The target is a tyrosine-type recombinase/integrase from Streptococcus, possibly a single domain of it: MLTYHQSTTVNDDPFIHPEYLNFVKISSKKPLHKSRVAIHLIAVTGLRFSEAMGVDLTDIDRDNKLIHITKTYKVYGKSKGYAPTKNPSSLRDVPISQETIKLLDEYIATFRPVQRIIEGLSNTAANKALKRLVGRDVHVHSLRYIVK

The starting design is a 73-residue minibinder: MFRVTLYAKTKDGKEVPVRLELGPFFILSEDVSDLRTTVRRLLRGKGVSEEEVERAAEEIERVFRELKRRLRQ

Backbone model:
């Protein structure tokens, strides 16, 4: 038995289709940058920024080529820190490619994170990096959606 | 984002869910073969027959190919 639905949100800064064709290549270029690796991760997974910031070293399941999504991490504000999900239906697995695993492994070997794989990155810094990479005014949450 | 839930039945009639979220870049850039293998691994060892494992792998392949077609048009 299979169930399927598309999660769609109206977005005032959509990511256009031609940008997808080149984005993964550009976002994985060397030398490694923390913000480019974060952008790559969000793009290939579709995670919210806070979900991506909450991914720990132990959440990467290399054998199954998955990231286990169990929590978020708020990088600023009154609720800064981990926010675990209390709803079992919010638990999910996100497939990733071997190419993404290799990029993450190179990042980990370079930046040596202790728990969260991406530490010390603000939403503002990630958005700035994305705008430079794409060459227009766009936000990281747009990476979760496609517009033709 | 595409949220896909597959259900496979155990031999004693219980349902085992596989809950995946597929991003558009993953769908556009990847081949289905790794995803079928992932679904098989997630179901094996949970009391699911090999017939049910293969049915679930075929279902995710069909869904993945349809999503890829929709995003490419």
């Amino acid at each position: 038995m299979l169930t399927y639905h598309q999660s769609t949100t109206v977005n005032d800064d959509p990511f256009i289709h031609p940008e997808y064709l080149n984005f993964v290549k550009i976002s994985s270029k060397k030398p490694l940058h923390k913000s480019r690796v974060a952008i790559h991760l969000i793009a290939v997974t579709g995670l919210r920024f806070s979900e991506a910031m909450g991914v720990d070293l132990t959440d990467i399941d290399r054998d199954n080529k998955l990231i286990h999504i169990t929590k978020t991490y708020k990088v600023y504000g009154k609720s800064k820190g981990y926010a675990p999900t209390k709803n079992p239906s919010s638990l999910r697995d996100v497939p990733i490619s071997q190419e993404t695993i290799k990029l993450l492994d190179e990042y980990i070997a370079t930046f040596r994170p202790v728990q969260r794989i991406i530490e010390g990155l603000s939403n503002t810094a990630a958005n700035k990096a994305l705008k430079r990479l794409v060459g227009r005014d766009v936000h990281v949450h747009s990476l979760r959606y496609i517009v033709k | 984002m595409f949220r896909v839930t597959l259900y496979a039945k155990t031999k004693d009639g219980k349902e085992v869910p596989v809950r995946l979220e597929l991003g558009p870049f993953f769908i556009l850039s990847e081949d289905v073969s790794d995803l079928r293998t992932t679904v098989r691994r997630l179901l094996r060892g949970k009391g699911v027959s090999e017939e049910e494992v293969e049915r679930a792998a075929e279902e995710i392949e069909r869904v993945f190919r349809e999503l890829k077609r929709r995003l490419r048009q």

The binder's first strand pairs with the target's N-terminal stretch, and its second with target Asp93. Its helices meet target Tyr20, Val44, Pro95 and the Asp63–Leu66 segment. All structures and effects here are computed, and none has experimental confirmation. Each variant is compared with the parent sequence, the best design so far.

## Variant 1

Arg55Lys with Glu59Leu is expected to leave binding about as is. Both sit in the binder's third helix. Leu59 keeps the glutamate's contact with target Leu2 and adds Tyr4, while Lys55 only grazes the target. The added hydrophobic contact brings no evident gain, and the parent sequence stays.

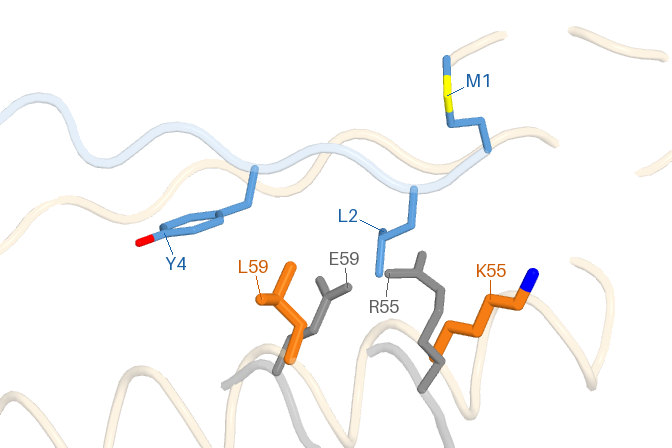
Glu59Leu and Arg55Lys near target Met1, Leu2 and Tyr4, with old side chains gray, new ones orange and target residues blue. These views use one predicted model apiece and draw its polar contacts as dashes; the text follows the consensus of the predictions, so the two can differ.

## Variant 2

According to the prediction, the Arg3His, Leu22Asp, Gly23Gln variant binds far worse than the parent sequence. It cannot be placed reliably on the target. Leu22, in the second strand, normally rests on target Pro95, and a charge at this nonpolar contact is one plausible cause.

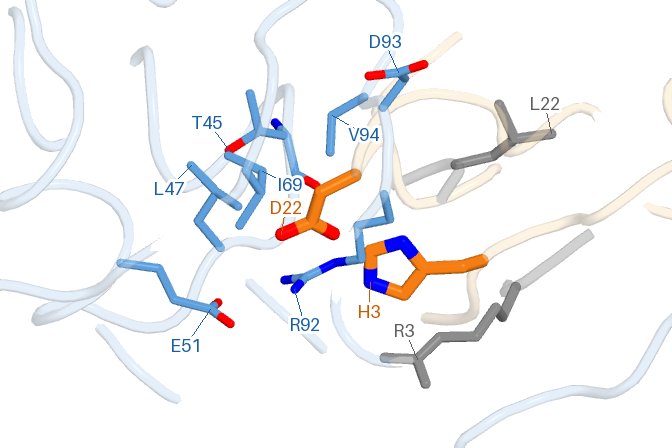
Arg3His and Leu22Asp, laid onto the parent's pose, near target Thr45, Arg92, Asp93 and Val94.

## Variant 3

What Leu6Glu and Phe25Trp do to predicted binding is weaken it. In the parent, Leu6 touches target Leu2, and Phe25, in the first helix, lies against target Tyr20, Val24 and Val44. Added charge or added bulk could disturb these contacts, but the new arrangement is uncertain.

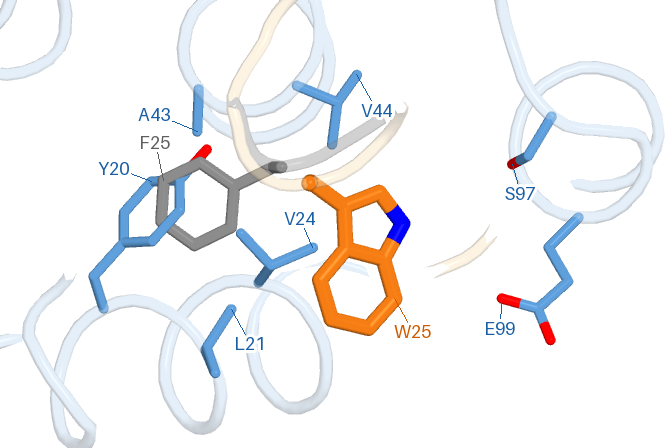
Phe25Trp near target Tyr20, Val24 and Val44.

## Variant 4

Phe25Trp with Leu71Val is expected to weaken binding. Leu71, late in the third helix, only brushes target His17 and Ile146. Tryptophan is common to this variant and the last, but neither isolates it or yields a dependable complex.

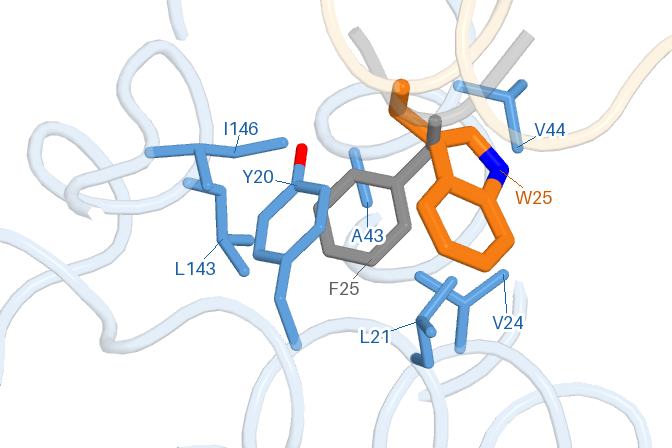
Phe25Trp near target Tyr20, Val44 and Ile146.

## Variant 5

According to the prediction, the Phe2Ala, Thr38His, Gln73Glu variant binds worse, with its position unresolved. Alanine removes the ring that meets target Gln6. Histidine may crowd the spot where Thr38, in the second helix, hydrogen-bonds to the target's Asn64 backbone and touches Leu66. Gln73 is peripheral.

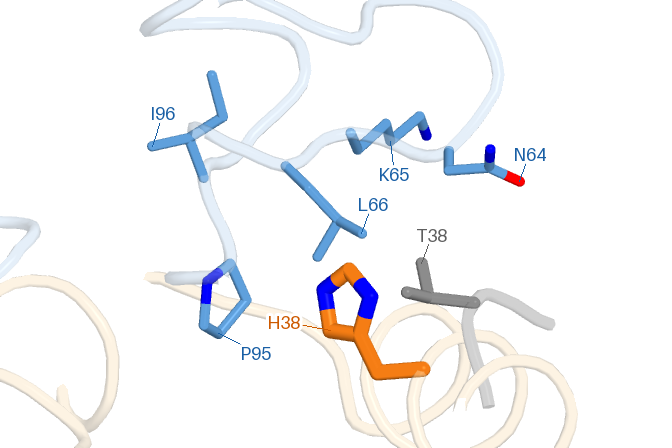
Thr38His near target Asn64, Lys65 and Leu66.

## Variant 6

The predicted effect of Glu15Arg, Arg55Glu and Arg62Glu is weaker binding. None of these charge reversals replaces or creates a firm target contact. Elsewhere, binder Met1 leaves target Arg144 and binder Leu20 leaves target Pro95, but the contacts offer no clear explanation.

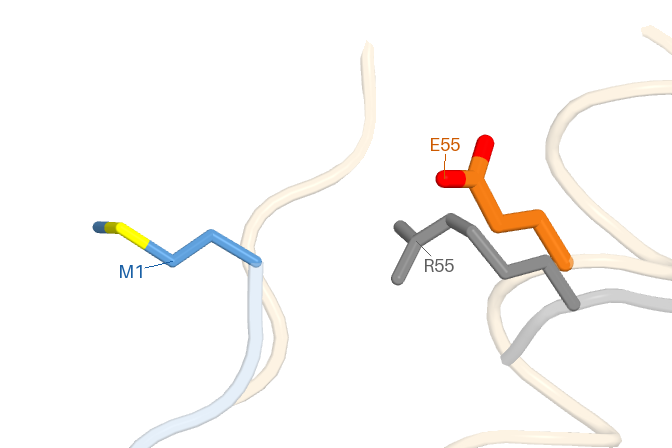
Arg55Glu near target Met1.

## Variant 7

Leu28Gln with Arg55Leu is expected to weaken binding. Leu28, in the first helix, leans on target His17, whereas Arg55 hardly reaches the target. A polar residue at 28 may give up useful packing, though the model is too uncertain to show it.

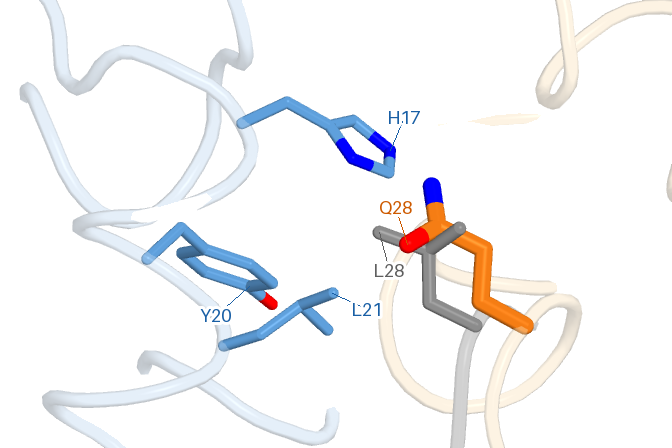
Leu28Gln near target His17, Tyr20 and Leu21.

## Variant 8

According to the prediction, the Phe25Val, Asp34Lys variant binds worse than the parent sequence. The smaller Val25 still touches target Tyr20 and Val44 but misses Val24. Lys34 forfeits the aspartate's salt bridge to target Lys65, and a positive charge probably suits that neighbor poorly.

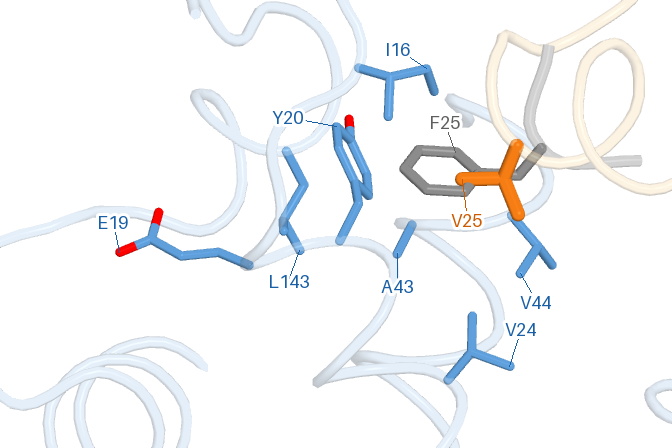
Phe25Val near target Tyr20, Val24 and Val44.

## Variant 9

What Thr5Ser and Glu30Lys do to predicted binding is weaken it, leaving no trustworthy docking. Thr5 pairs with target Thr3 through the backbone, and serine favors strands less. Loop residue Glu30 touches target Ser97 near Glu99, so lysine might seem electrostatically helpful, but no benefit emerges in this combination.

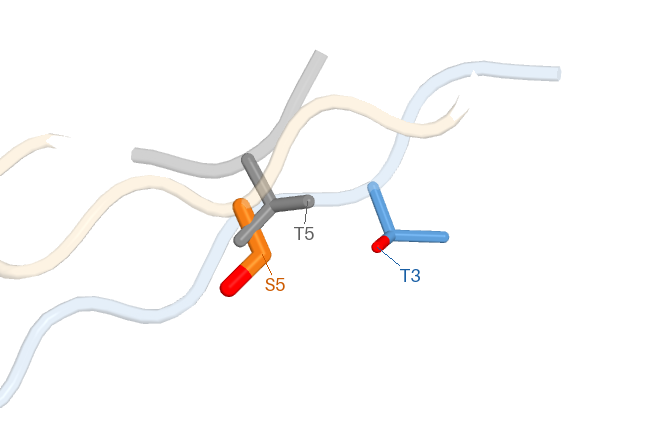
Thr5Ser near target Thr3.

## Variant 10

Phe25Glu, Phe26Trp and Arg41Ile together are expected to weaken binding greatly. Position 25 gains a charge, the ring against target Pro95 and Ile96 grows, and isoleucine cannot reproduce Arg41's hydrogen bond to the target's Asp63 backbone. Without a credible complex, their effects cannot be separated.

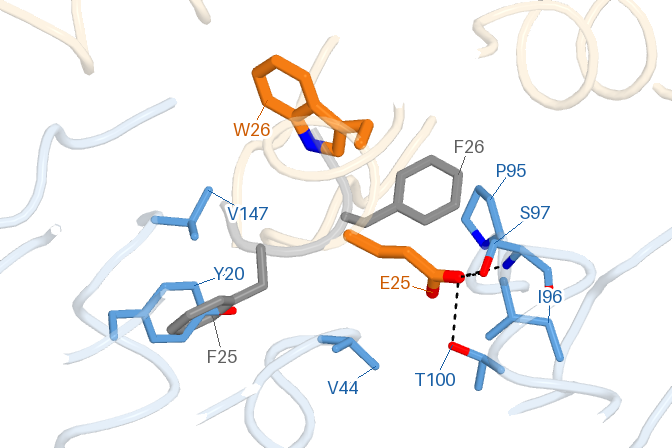
Phe25Glu and Phe26Trp near target Tyr20, Val44, Pro95 and Ile96.

## Variant 11

According to the prediction, the Leu22Ile, Leu35Pro, Leu42Ile variant binds worse. In the parent, Leu22 and Leu35 both meet target Pro95, and Leu42 meets target Leu66. Proline probably distorts the second helix, although the new placement is too doubtful to confirm this.

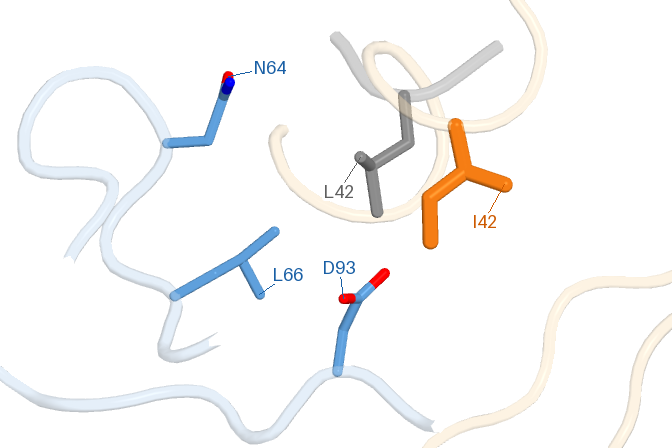
Leu42Ile near target Asn64, Leu66 and Asp93.

## Variant 12

What Phe25Trp and Arg41Lys do to predicted binding is leave it roughly unchanged. Trp25 keeps target Tyr20, trades Val24 and Val44 for Phe15 and Ala43, and hydrogen-bonds to the Leu143 backbone. Lys41 preserves the bond to target Asp63. Tryptophan can evidently fit at 25, but the parent sequence is retained.

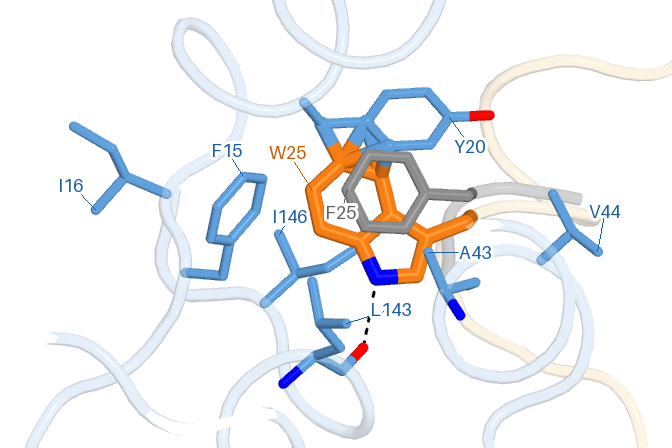
Phe25Trp near target Phe15, Tyr20, Ala43 and Leu143.

## Variant 13

Phe2Trp with Glu66Met is expected to improve binding. Trp2 keeps the contact with target Gln6 using a larger ring. Met66, in the third helix, reaches target Tyr4, where glutamate had no lasting contact, and binder Val4 now meets target Leu2. Extra nonpolar packing may explain the gain. This becomes the parent sequence.

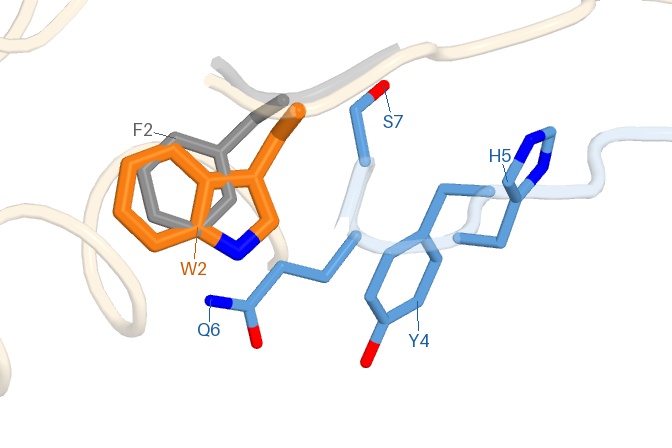
Phe2Trp near target Tyr4, His5, Gln6 and Ser7.

## Variant 14

According to the prediction, the Leu22Met, Leu28Asn, Arg70Lys variant binds far worse, with no well-defined complex. Both leucines touch the target, at Pro95 and His17 respectively, while Arg70 only skims target Gln6. Losing leucine at 22 or 28 again accompanies a decline, without proving either responsible.

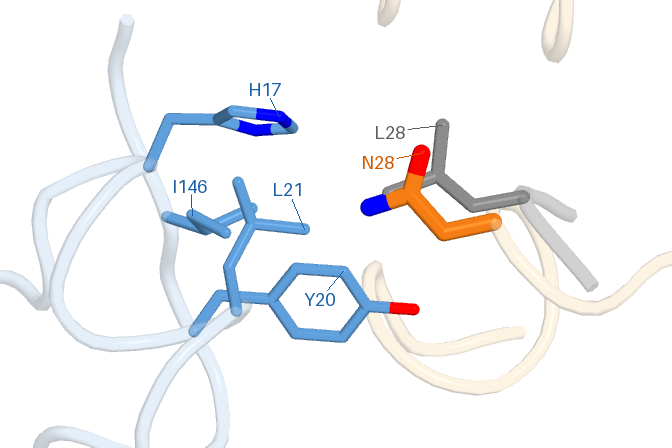
Leu28Asn near target His17, Tyr20 and Leu21.

## Variant 15

The computed effect of Thr5Val and Leu42Phe is weaker binding. Val5 maintains the backbone pairing with target Thr3. Phe42 keeps target Leu66 and adds Asn64, but binder Asp34 loses its salt bridge to target Lys65, and binder Leu28 leaves target His17. The bulkier ring may disturb neighboring contacts.

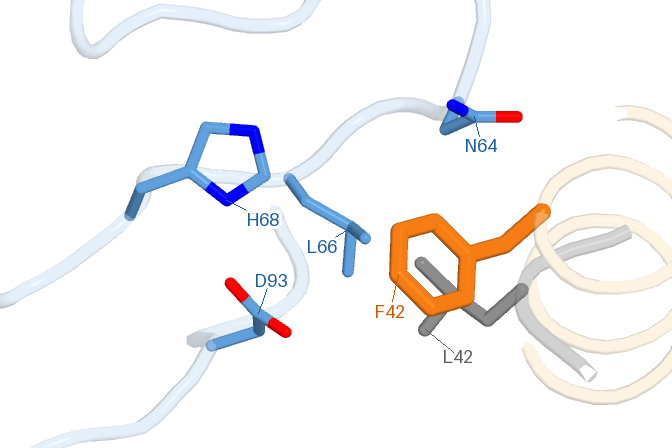
Leu42Phe near target Asn64, Leu66 and Asp93.

## Variant 16

Leu20Phe with Glu21Gln is expected to improve binding greatly. Both lie in the second strand. Leu20 touches only target Asp93 in this parent, whereas Phe20 also reaches Pro95. Gln21 keeps the backbone pairing with Asp93 and exchanges the salt bridge to target Arg92 for hydrogen bonds to Arg92 and the backbone of Thr45 and Gly46.

An amide both donates and accepts hydrogen bonds, which may suit this site better than a carboxylate. The two substitutions share the credit and enter the parent sequence.

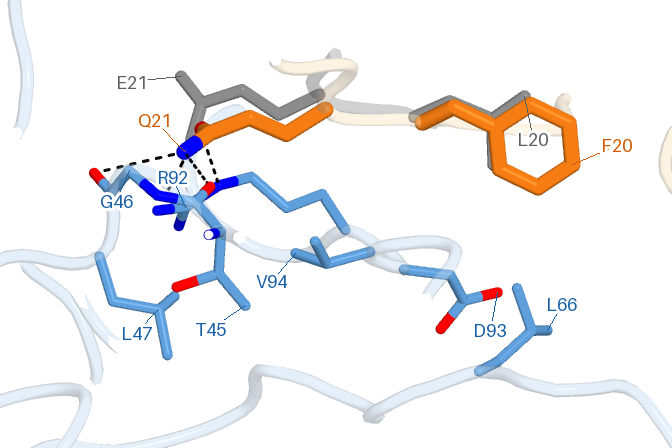
Leu20Phe and Glu21Gln near target Thr45, Gly46, Arg92 and Asp93.

## Variant 17

According to the prediction, the Pro24Lys, Arg70Gly variant binds worse. Lys24 swaps proline's packing on target Ile146 for a salt bridge to Asp13. Gly70 drops the hydrogen bond that Arg70 now makes to target Gln6, and may loosen the third helix. The new salt bridge apparently does not compensate.

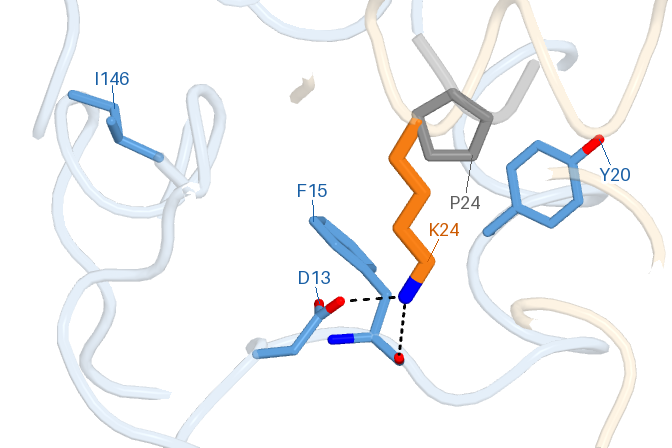
Pro24Lys near target Asp13, Tyr20 and Ile146.

## Variant 18

What Phe25Glu, Thr38Val and Val63Ile do to predicted binding is strengthen it. Glu25 leaves target Tyr20 and Val24, keeps Val44 and hydrogen-bonds to Ser97, despite nearby Glu99. Val38 gives up threonine's hydrogen bond but packs against target Asn64 and Leu66. Position 63 loses its contact with target Leu2.

The binder also shifts, losing backbone bonds to target His5 and Ser7 while binder Glu30 gains a salt bridge to target Lys65. The benefit may come from this repositioning as a whole. Glu25 also appeared in variant 10, so context seems to matter. All three substitutions are carried forward.

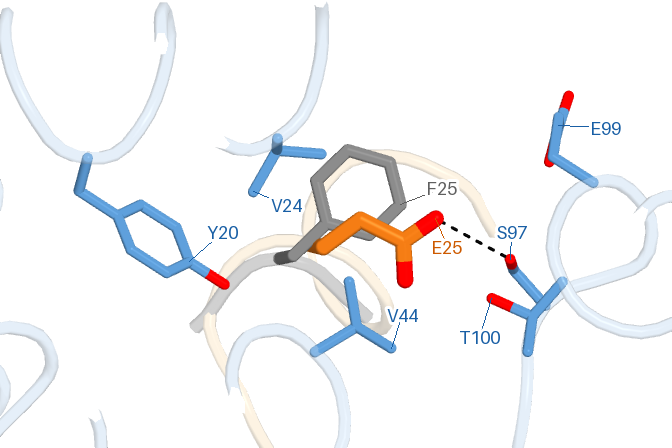
Phe25Glu near target Val44, Ser97 and Glu99.

## Variant 19

Ser29Gly with Leu71Phe is expected to weaken binding greatly. Phe71 touches target Ile16 just as leucine does, and Gly29 loses a faint contact with target Ser97. Nearby, binder Phe26 separates from target Ile96 and Ser97. Glycine may destabilize the first helix, though these changes do not clearly explain so large a decline.

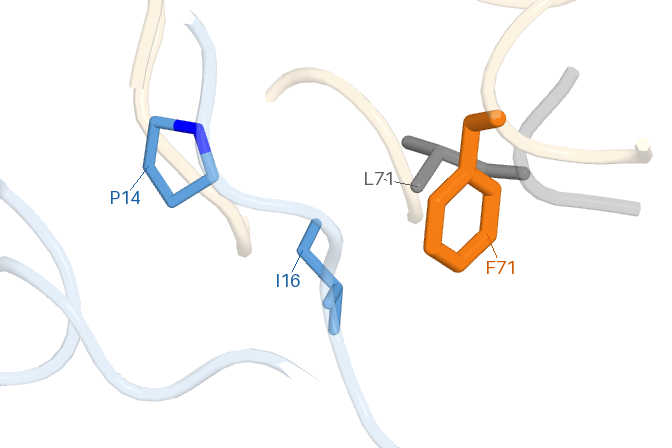
Leu71Phe near target Pro14 and Ile16.

## What this target wants

The best design is variant 18, predicted to bind far better than the start: MWRVTLYAKTKDGKEVPVRFQLGPEFILSEDVSDLRTVVRRLLRGKGVSEEEVERAAEEIERIFRMLKRRLRQ

It carries Phe2Trp, Leu20Phe, Glu21Gln, Phe25Glu, Thr38Val, Val63Ile and Glu66Met.

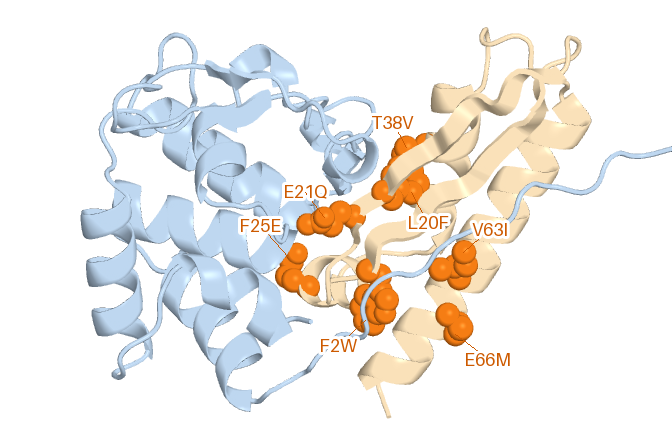
The final complex, target pale blue and binder pale orange, with side chains that differ from the start as orange spheres.

The predictions favor a strand paired with target Asp93, with glutamine at 21 bonding to target Thr45, Gly46 and Arg92. Around target Pro95 they favor hydrophobic side chains: the binder's Phe20, Leu22, Phe26 and Leu35. Target Leu66 takes the aliphatic Val38 and Leu42, target Lys65 takes acids at 30 and 34, and the target's Asp63 backbone takes a hydrogen-bond donor at 41.

At the other edge, binder Trp2 now rests on target Val10 and Pro14, Pro24 and Leu71 meet target Ile16, and Arg70 pairs with target Asp13. Position 25 can accommodate an aromatic or an acid, depending on context.

The predictions argue against replacing Leu22, reversing the charge at 30 or 34, enlarging Leu42, making 28 polar, or introducing glycine or proline within helices. Each was tested only alongside other substitutions, so these cautions are inferences.